Student: The target is the bacterial NinB protein, with this sequence: MQEFILHETNKSQFWSVLKEKISTGKRWRIEMSEYRAKRSIPQNSLSHMWYAEISKQLVATGRDYCTPEWVKRNLKKTFLGYREVEDTDLKTGEVETRWELKKTSELDTGDMHYYLQQVEEWCFSMGIELTIPENCEYRELQRRQNA

The starting design is a 94-residue minibinder: SQRDRDEFKAYRIARAYLRGALRHAAAEIKKGGITLEEILEIIDRHVAAFERELEEKFPDRQVVRNVKRWAHRVFNLIRKSLSDMFIRALLANQ

Computed backbone of the complex, before any changes:
């Protein structure tokens, strides 16, 4: 039994299918659910997959301290860097500046794409293999950027 | 669209050649006795084979240009990494 994606523009086709089923003289069970298109794997989800893959390969070379969190921190240090943040001392009211590692949540889509590109390219230079899912935002954006 | 499907395939080919080049170079380094010049020649052969396959399979010149540009950047990073590795090994043996 094939799936039918019902829409305002194909109501007549749906009626034709129903008429054919009724004409058999059989009773039919119909199940309906909201159609939702498949979603592309987001950039953030891909990054966490990559941190795990990189960690596994580095640990395999004897670097047991290279946890996924170690990988994430050091890739962000290397390819995103730090930003200047102002803090206020609540006892004195004085404003100080300090450096804080940038968060990927603060990146727009383009900046996040560039970060992931640098990670993949670094992995090639280190002989680390990454998985690129067929249905992911990173692959879609790479096509657009190079056009 | 056809261009989108072609770019997907072309990037897959590029990644396959990149991985193949790395695996080939790693195997030769493991055997020992290979020079940096010989390793870089292995990389160059993979680049040439990649370019031939891409040009043969994809008539859309924009697809070929885009994927070659990216792949060449990554091949250059690999060459630099290998060169740096051999220089460090040379200095450590002085």
């Amino acid at each position: 039994m094939q799936e039918f994606i019902l829409h305002e523009t194909n109501k007549s086709q749906f009626w034709s299918v129903l008429k054919e089923k009724i004409s058999t003289g059989k009773r039919w069970r119909i199940e309906m659910s909201e159609y939702r298109a498949k979603r592309s794997i987001p950039q953030n989800s891909l990054s966490h997959m990559w941190y795990a893959e990189i960690s596994k390969q580095l640990v395999a070379t004897g670097r047991d301290y290279c946890t996924p969190e170690w990988v994430k921190r050091n890739l962000k240090k290397t390819f995103l860097g730090y930003r200047e943040v102002e803090d206020t001392d609540l006892k004195t009211g004085e404003v100080e500046t300090r450096w804080e590692l940038k968060k990927t949540s603060e990146l727009d889509t383009g900046d996040m794409h560039y970060y992931l590109q640098q990670v993949e390219e670094w992995c090639f230079s280190m002989g680390i293999e990454l998985t690129i899912p067929e249905n992911c935002e990173y692959r879609e954006l790479q096509r657009r950027q190079n056009a | 669209s056809q261009r989108d499907r072609d770019e997907f395939k072309a990037y897959r080919i590029a990644r396959a050649y990149l991985r193949g080049a790395l695996r080939h170079a790693a195997a030769e380094i493991k055997k020992g006795g290979i020079t940096l010049e010989e390793i870089l020649e292995i990389i160059d052969r993979h680049v040439a084979a990649f370019e031939r396959e891409l040009e043969e399979k994809f008539p859309d010149r924009q697809v070929v240009r885009n994927v070659k540009r990216w792949a060449h950047r990554v091949f250059n990073l690999i060459r630099k990494s290998l060169s740096d590795m051999f220089i460090r090994a040379l200095l450590a043996n002085q």

Where do the two meet?

Tutor: The binder uses helices 1 and 3. Its Leu18, Trp70, Val74 and several neighbours gather around the target's Phe124. Nearby, the target offers acidic Glu120, Glu121 and Glu129, along with a helix carrying Arg139, Gln142 and Arg143. All structures and binding effects discussed here are predictions, not measurements.

Student: In helix 1, binder Glu7 rests against target Arg143. What does E7Y do?

Tutor: Predicted binding is stronger, and this becomes the working design. Tyr7 also lies against Arg143, and its ring may offer the flat end of the arginine a broader surface. The gain comes even though binder Arg12 now sits near another positive charge, target Arg139.

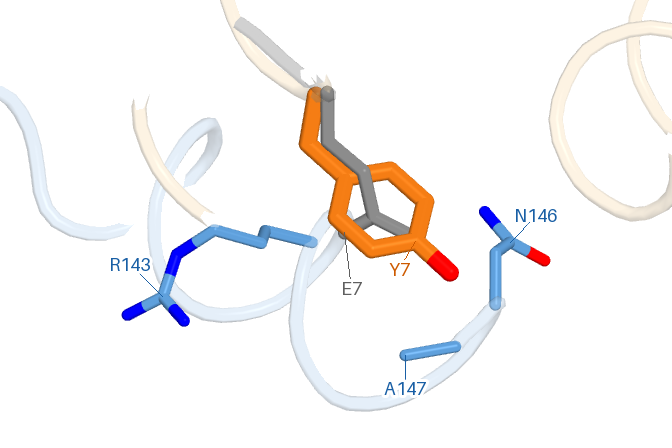
E7Y near target Arg143, Asn146 and Ala147, with the old binder overlaid on the new pose, the old side chain gray, the new one orange and target residues blue. In every panel, a dashed line is a polar contact in that particular model; the text goes by what most predictions agree on, which may be fewer bonds.

Student: Further along helix 1, binder Arg19 touches target Glu129 and hydrogen-bonds to the backbone of target Leu130. How does R19Y fare?

Tutor: It comes out far behind in the prediction. The binder has no reliable placement, so there are no new contacts to read. A bulky, neutral ring is probably a poor replacement for a flexible, positive chain beside a glutamate.

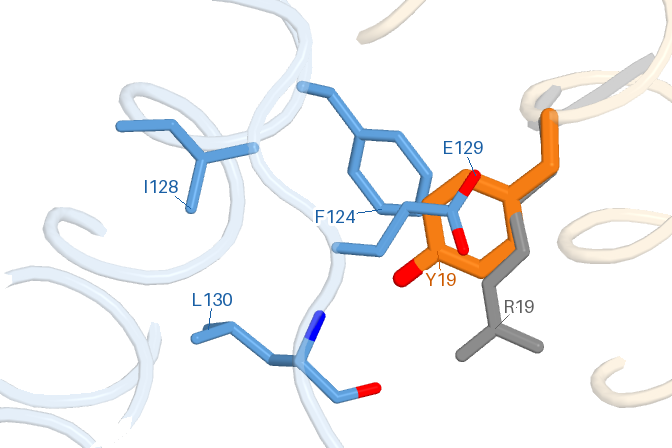
R19Y overlaid on the earlier design's pose, with target Phe124, Ile128, Glu129 and Leu130.

Student: Binder Arg69, in helix 3, only grazes target Asn146. What about R69P?

Tutor: Predicted binding is much weaker, and the complex is uncertain. So slight a contact hardly explains that. Proline lacks the backbone hydrogen that a helix uses for bonding, so it likely distorts helix 3, which carries much of the interface.

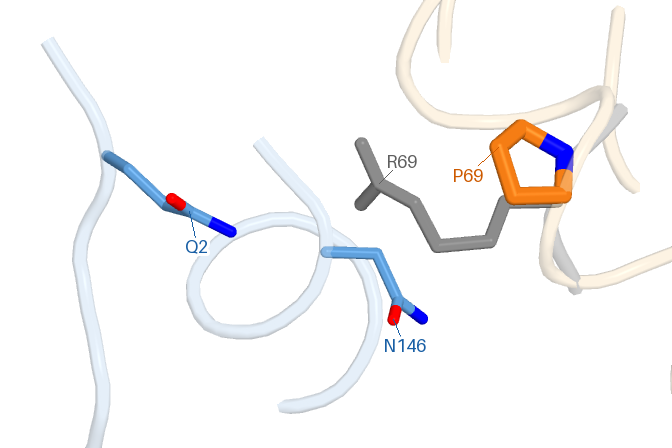
R69P superimposed on the earlier pose, near target Gln2 and Asn146.

Student: Binder Arg15, in helix 1, forms a salt bridge with target Glu120, lies against the target's Phe124 and Ile132, and hydrogen-bonds to its Gln142. What happens with R15M?

Tutor: The modelled interface deteriorates sharply, leaving no dependable pose. Methionine is long and could supply some nonpolar contact, but it cannot reproduce the salt bridge or donate the hydrogen bond. Those polar interactions probably matter.

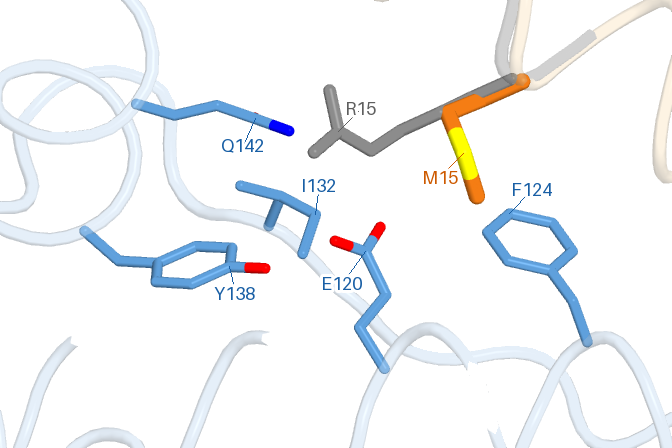
R15M placed on the earlier pose, among target Glu120, Phe124, Ile132 and Gln142.

Student: And R15D, replacing the same arginine?

Tutor: Predicted binding is again greatly reduced, with no trustworthy placement. Aspartate is likely too short to reach the arginine's partners, and it would bring a negative charge toward target Glu120.

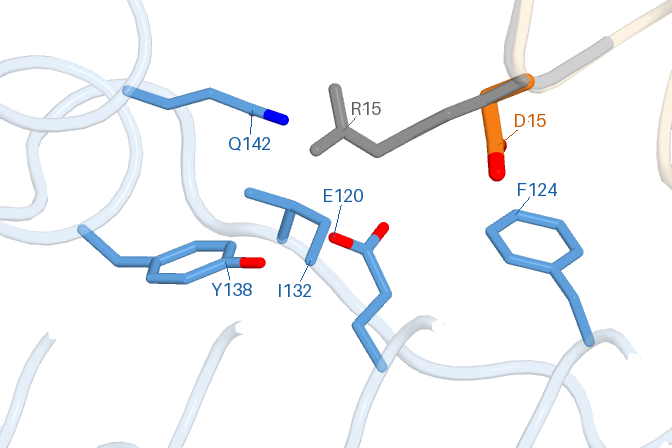
R15D overlaid on the earlier pose, with target Glu120, Phe124, Ile132 and Gln142.

Student: In the working design, binder Phe8 in helix 1 leans on target Arg139 and Arg143. What does F8D give?

Tutor: Much stronger predicted binding, so the working design now carries E7Y and F8D. Asp8 forms a salt bridge with Arg143, suggesting that a small polar group suits this charged patch better than a hydrophobic ring. Elsewhere, binder Arg15 takes over from Arg12 as the like charge near target Arg139. Binder Arg19 loses its hydrogen bond to target Leu130, and binder Leu22 loses contact with target Phe124.

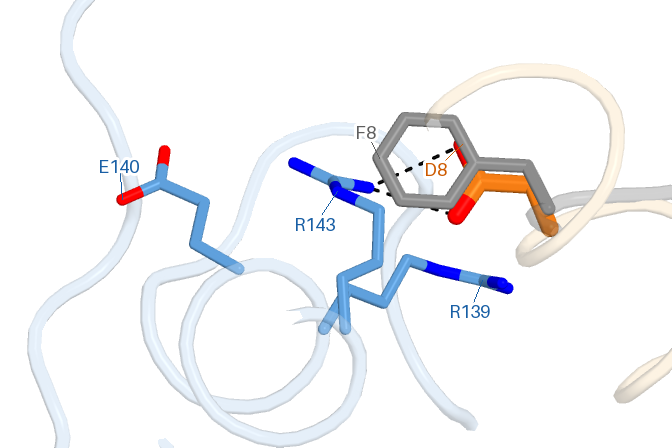
F8D beside target Arg139, Glu140 and Arg143.

Student: Binder Arg19 now rests on target Phe124 and Glu129. How does R19M compare?

Tutor: Predicted binding is weaker. Met19 touches both residues, and binder Leu22 and Ile78 gain contact with Phe124, but binder Trp70 loses its hydrogen bond to target Glu121. The added packing apparently cannot make up for removing a positive charge near Glu129.

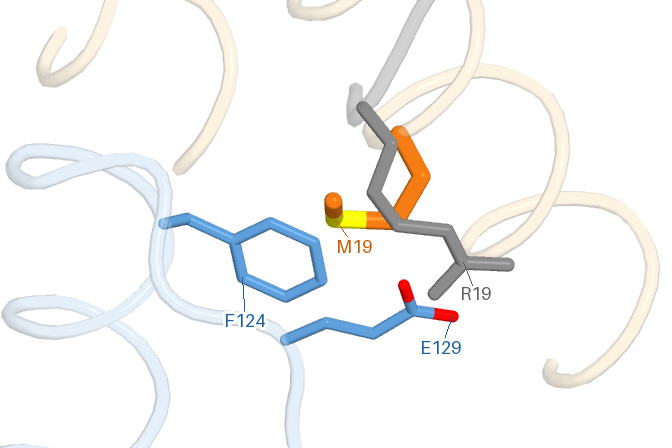
R19M with target Phe124 and Glu129.

Student: In helix 3, binder Leu77 sits against target Glu121. What is the effect of L77V?

Tutor: Predicted binding is essentially unchanged, and the working design keeps leucine. Val77 still reaches Glu121, so a smaller side chain seems sufficient. Binder Ile78 gains contact with target Phe124, while Glu121 loses its contact with binder Val74 and its hydrogen bond with binder Trp70. Losing that bond is therefore not always costly.

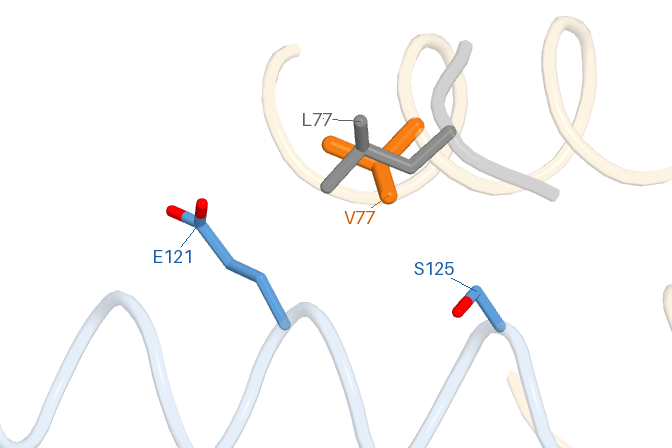
L77V next to target Glu121 and Ser125.

Student: Binder Arg15 still engages the target's Glu120, Phe124, Ile132 and Gln142, but is also close to its positive Arg139. What does R15Q do?

Tutor: That design falls far behind in the prediction and cannot be placed with confidence. Glutamine would remove the repulsion and can form hydrogen bonds, but it is shorter and neutral. Together with methionine and aspartate, it points to a need for arginine's reach and positive charge.

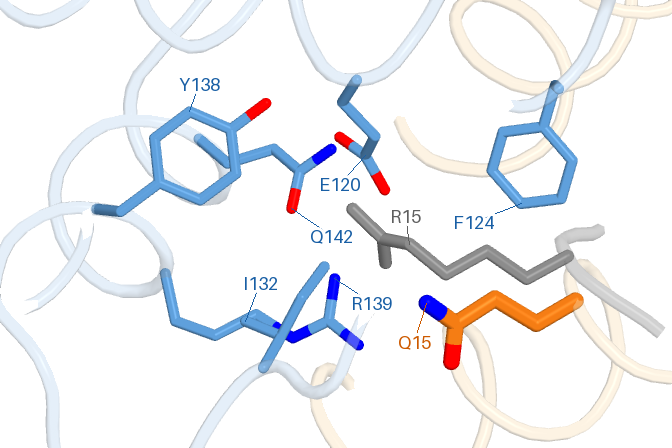
R15Q superimposed on the earlier pose, with target Glu120, Phe124, Ile132, Arg139 and Gln142.

Student: Back at binder Leu77, against target Glu121, what about L77Y?

Tutor: The modelled interface deteriorates greatly. Tyr77 touches target Glu121, Trp122 and Ser125, but binder Ser81 loses both its packing against Ser125 and its hydrogen bond to that residue's backbone. Binder Trp70 also loses its bond to Glu121, as it does with valine. The likelier culprit is the large ring crowding Ser81 away from the target.

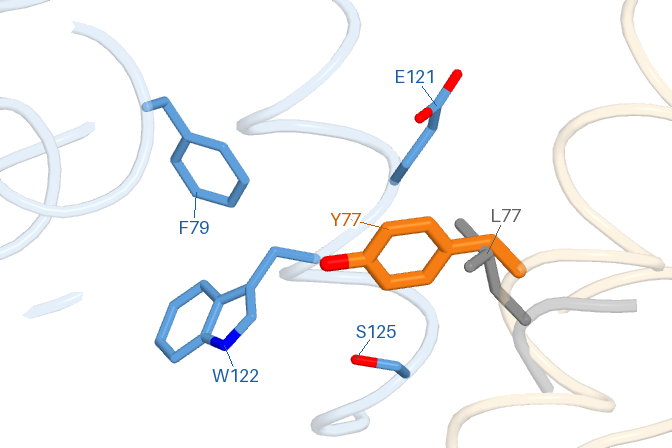
L77Y among target Phe79, Glu121, Trp122 and Ser125.

Student: Binder Asp4, early in helix 1, lies against target Arg143 and forms a salt bridge with it. How does D4Q turn out?

Tutor: Predicted binding is reduced. Gln4 still touches Arg143, and binder Tyr7 picks up a contact with target Asn146, but the salt bridge is gone. The negative charge seems to be what counts here.

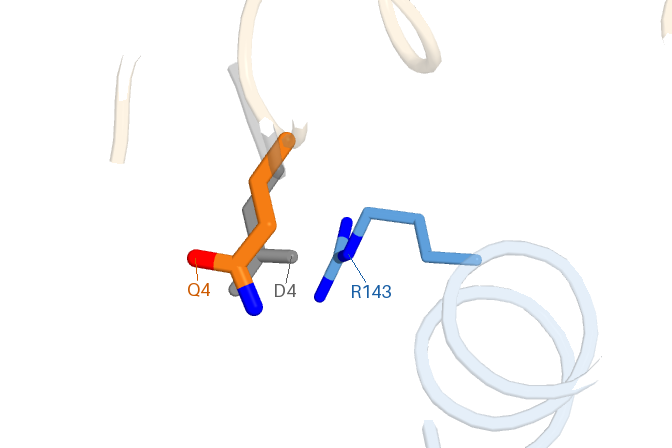
D4Q beside target Arg143.

Student: Binder Leu18, also in helix 1, meets the ring of target Phe124. What follows from L18Y?

Tutor: Far weaker predicted binding, without a reliable pose. Leucine probably fills a snug hydrophobic space that cannot accommodate tyrosine's larger ring and polar hydroxyl.

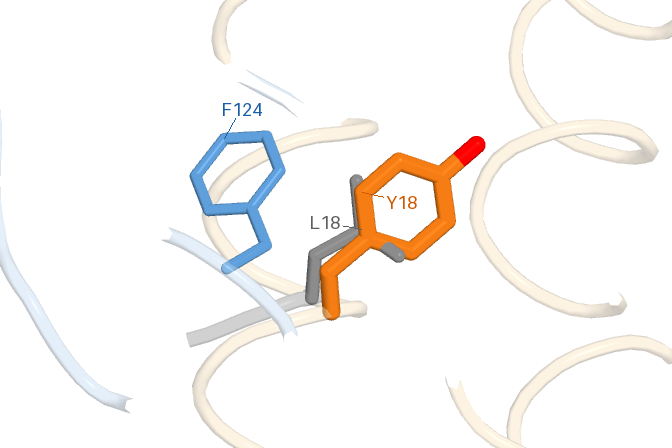
L18Y overlaid on the earlier pose, next to target Phe124.

Student: Binder Asn66, in helix 3, contacts target Asn146. What does N66H change?

Tutor: The design comes out about level in the prediction, so Asn66 stays. His66 touches target Asn146 and Ala147 and hydrogen-bonds to their backbones. These residues end the target chain shown and may be too mobile for the extra bonds to add much.

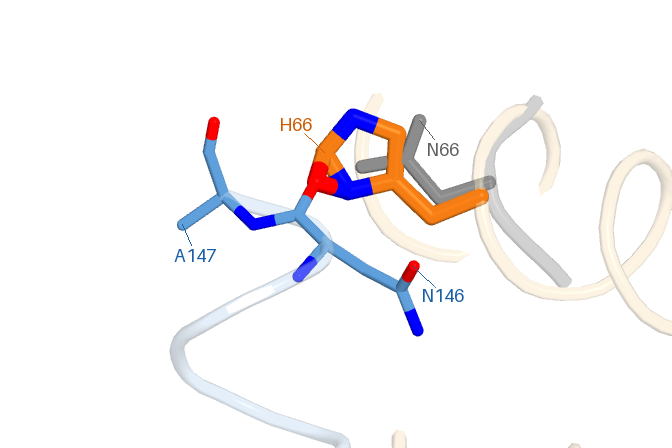
N66H with target Asn146 and Ala147.

Student: In helix 1, binder Tyr11 lies along target Gln142. How does Y11L do?

Tutor: It comes out behind in the prediction. Leu11 still touches Gln142, so the contacts alone do not explain the loss. Tyrosine's broad, flat ring may cover the glutamine better.

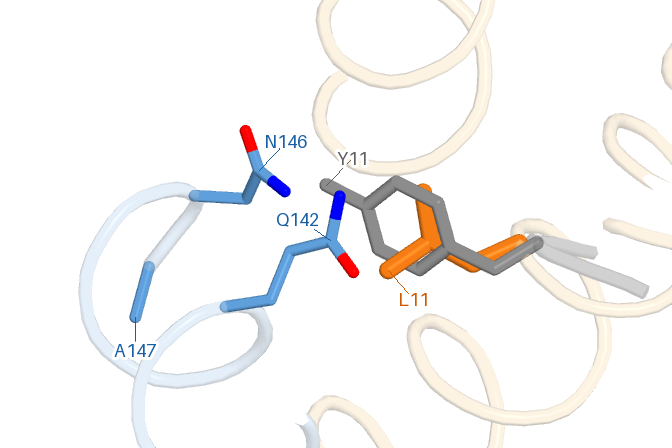
Y11L near target Gln142, Asn146 and Ala147.

Student: Returning to binder Asn66 and its contact with target Asn146, what about N66S?

Tutor: Predicted binding stays about the same, and the substitution is not kept. Ser66 only brushes target Gln145 and Asn146. Since neither more nor less contact makes a clear difference, this position probably contributes little.

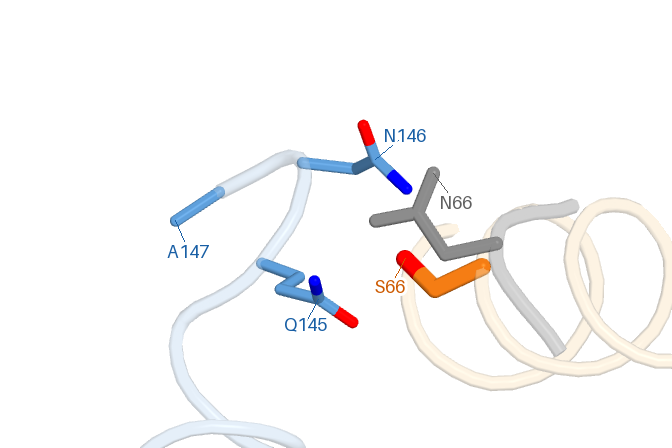
N66S near target Gln145, Asn146 and Ala147.

Student: Binder Arg12, in helix 1, has no consistent contact with the target. What does R12D do?

Tutor: The modelled interface improves, and R12D joins E7Y and F8D in the working design. Asp12 forms a salt bridge with target Arg139, and binder Ile78 gains contact with target Phe124. Reversing the charge likely turns an idle neighbour of this basic patch into a partner.

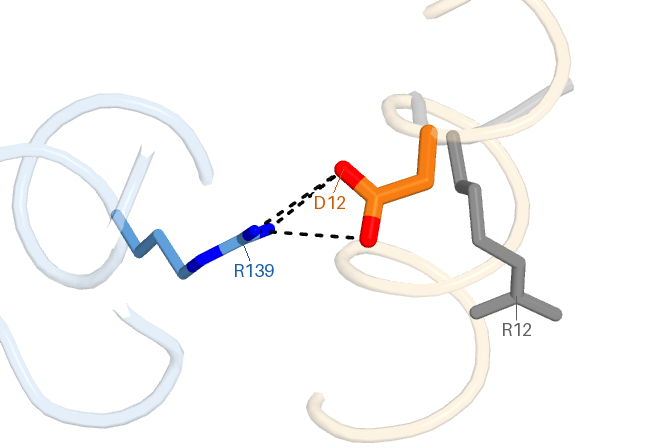
R12D beside target Arg139.

Student: Binder Asp8 has its salt bridge to target Arg143. What happens with D8N?

Tutor: There is no clear change in predicted binding, so Asp8 remains. Asn8 hydrogen-bonds to Arg143 instead. This suggests that the benefit of replacing phenylalanine comes from a small polar partner for the arginine, and that a full charge is optional, at least with binder Asp4 and Asp12 nearby.

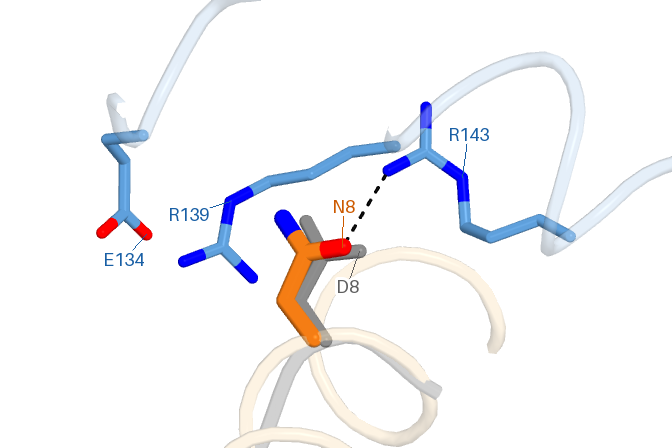
D8N with target Glu134, Arg139 and Arg143.

Student: Binder Arg19 touches target Phe124 and Glu129, and now also forms a salt bridge with the glutamate. How does R19K compare?

Tutor: The two are roughly even in the prediction, and arginine is retained. Lys19 touches both residues, though without the salt bridge. Given the losses with methionine and tyrosine, a flexible, positive side chain seems to matter more than that exact pairing.

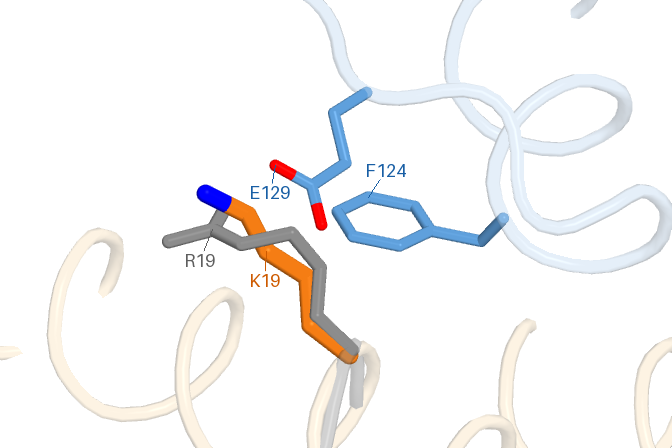
R19K next to target Phe124 and Glu129.

Student: Which design ranks highest overall?

Tutor: The one carrying E7Y, F8D and R12D. Its predicted binding is much stronger than that of the starting design, and its interface is modelled with confidence. Its sequence is: SQRDRDYDKAYDIARAYLRGALRHAAAEIKKGGITLEEILEIIDRHVAAFERELEEKFPDRQVVRNVKRWAHRVFNLIRKSLSDMFIRALLANQ

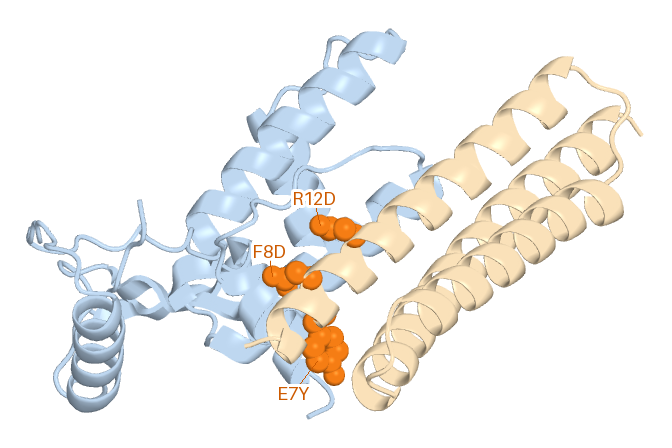
The whole final complex, with the target pale blue, the binder pale orange and the side chains changed by E7Y, F8D and R12D as orange spheres.

Student: So what does this target want from a binder?

Tutor: The predictions favor a closely fitted hydrophobic centre with complementary charges around it. Binder Leu18, Trp70, Val74 and Ile78 surround target Phe124, while binder Arg73 pairs with target Glu121 and binder Ser81 bonds to target Ser125. Of these, only Leu18 is varied, so the others' roles rest on modelled contacts.

Toward the target's Glu120 and Glu129, the predictions favor arginine at binder position 15 and arginine or lysine at 19. Toward its Arg139 and Arg143, they favor aspartate at binder positions 4 and 12, aspartate or asparagine at 8, and tyrosine at 7. Binder Tyr11 is preferred to leucine against target Gln142. Binder position 77 accepts leucine or valine, and 66 accepts asparagine, histidine or serine.

In the binder, the predictions argue against replacing Arg15, removing the charge at 4 or 19, putting a bulky tyrosine at 18, 19 or 77, and placing proline within helix 3, even at a position that scarcely meets the target.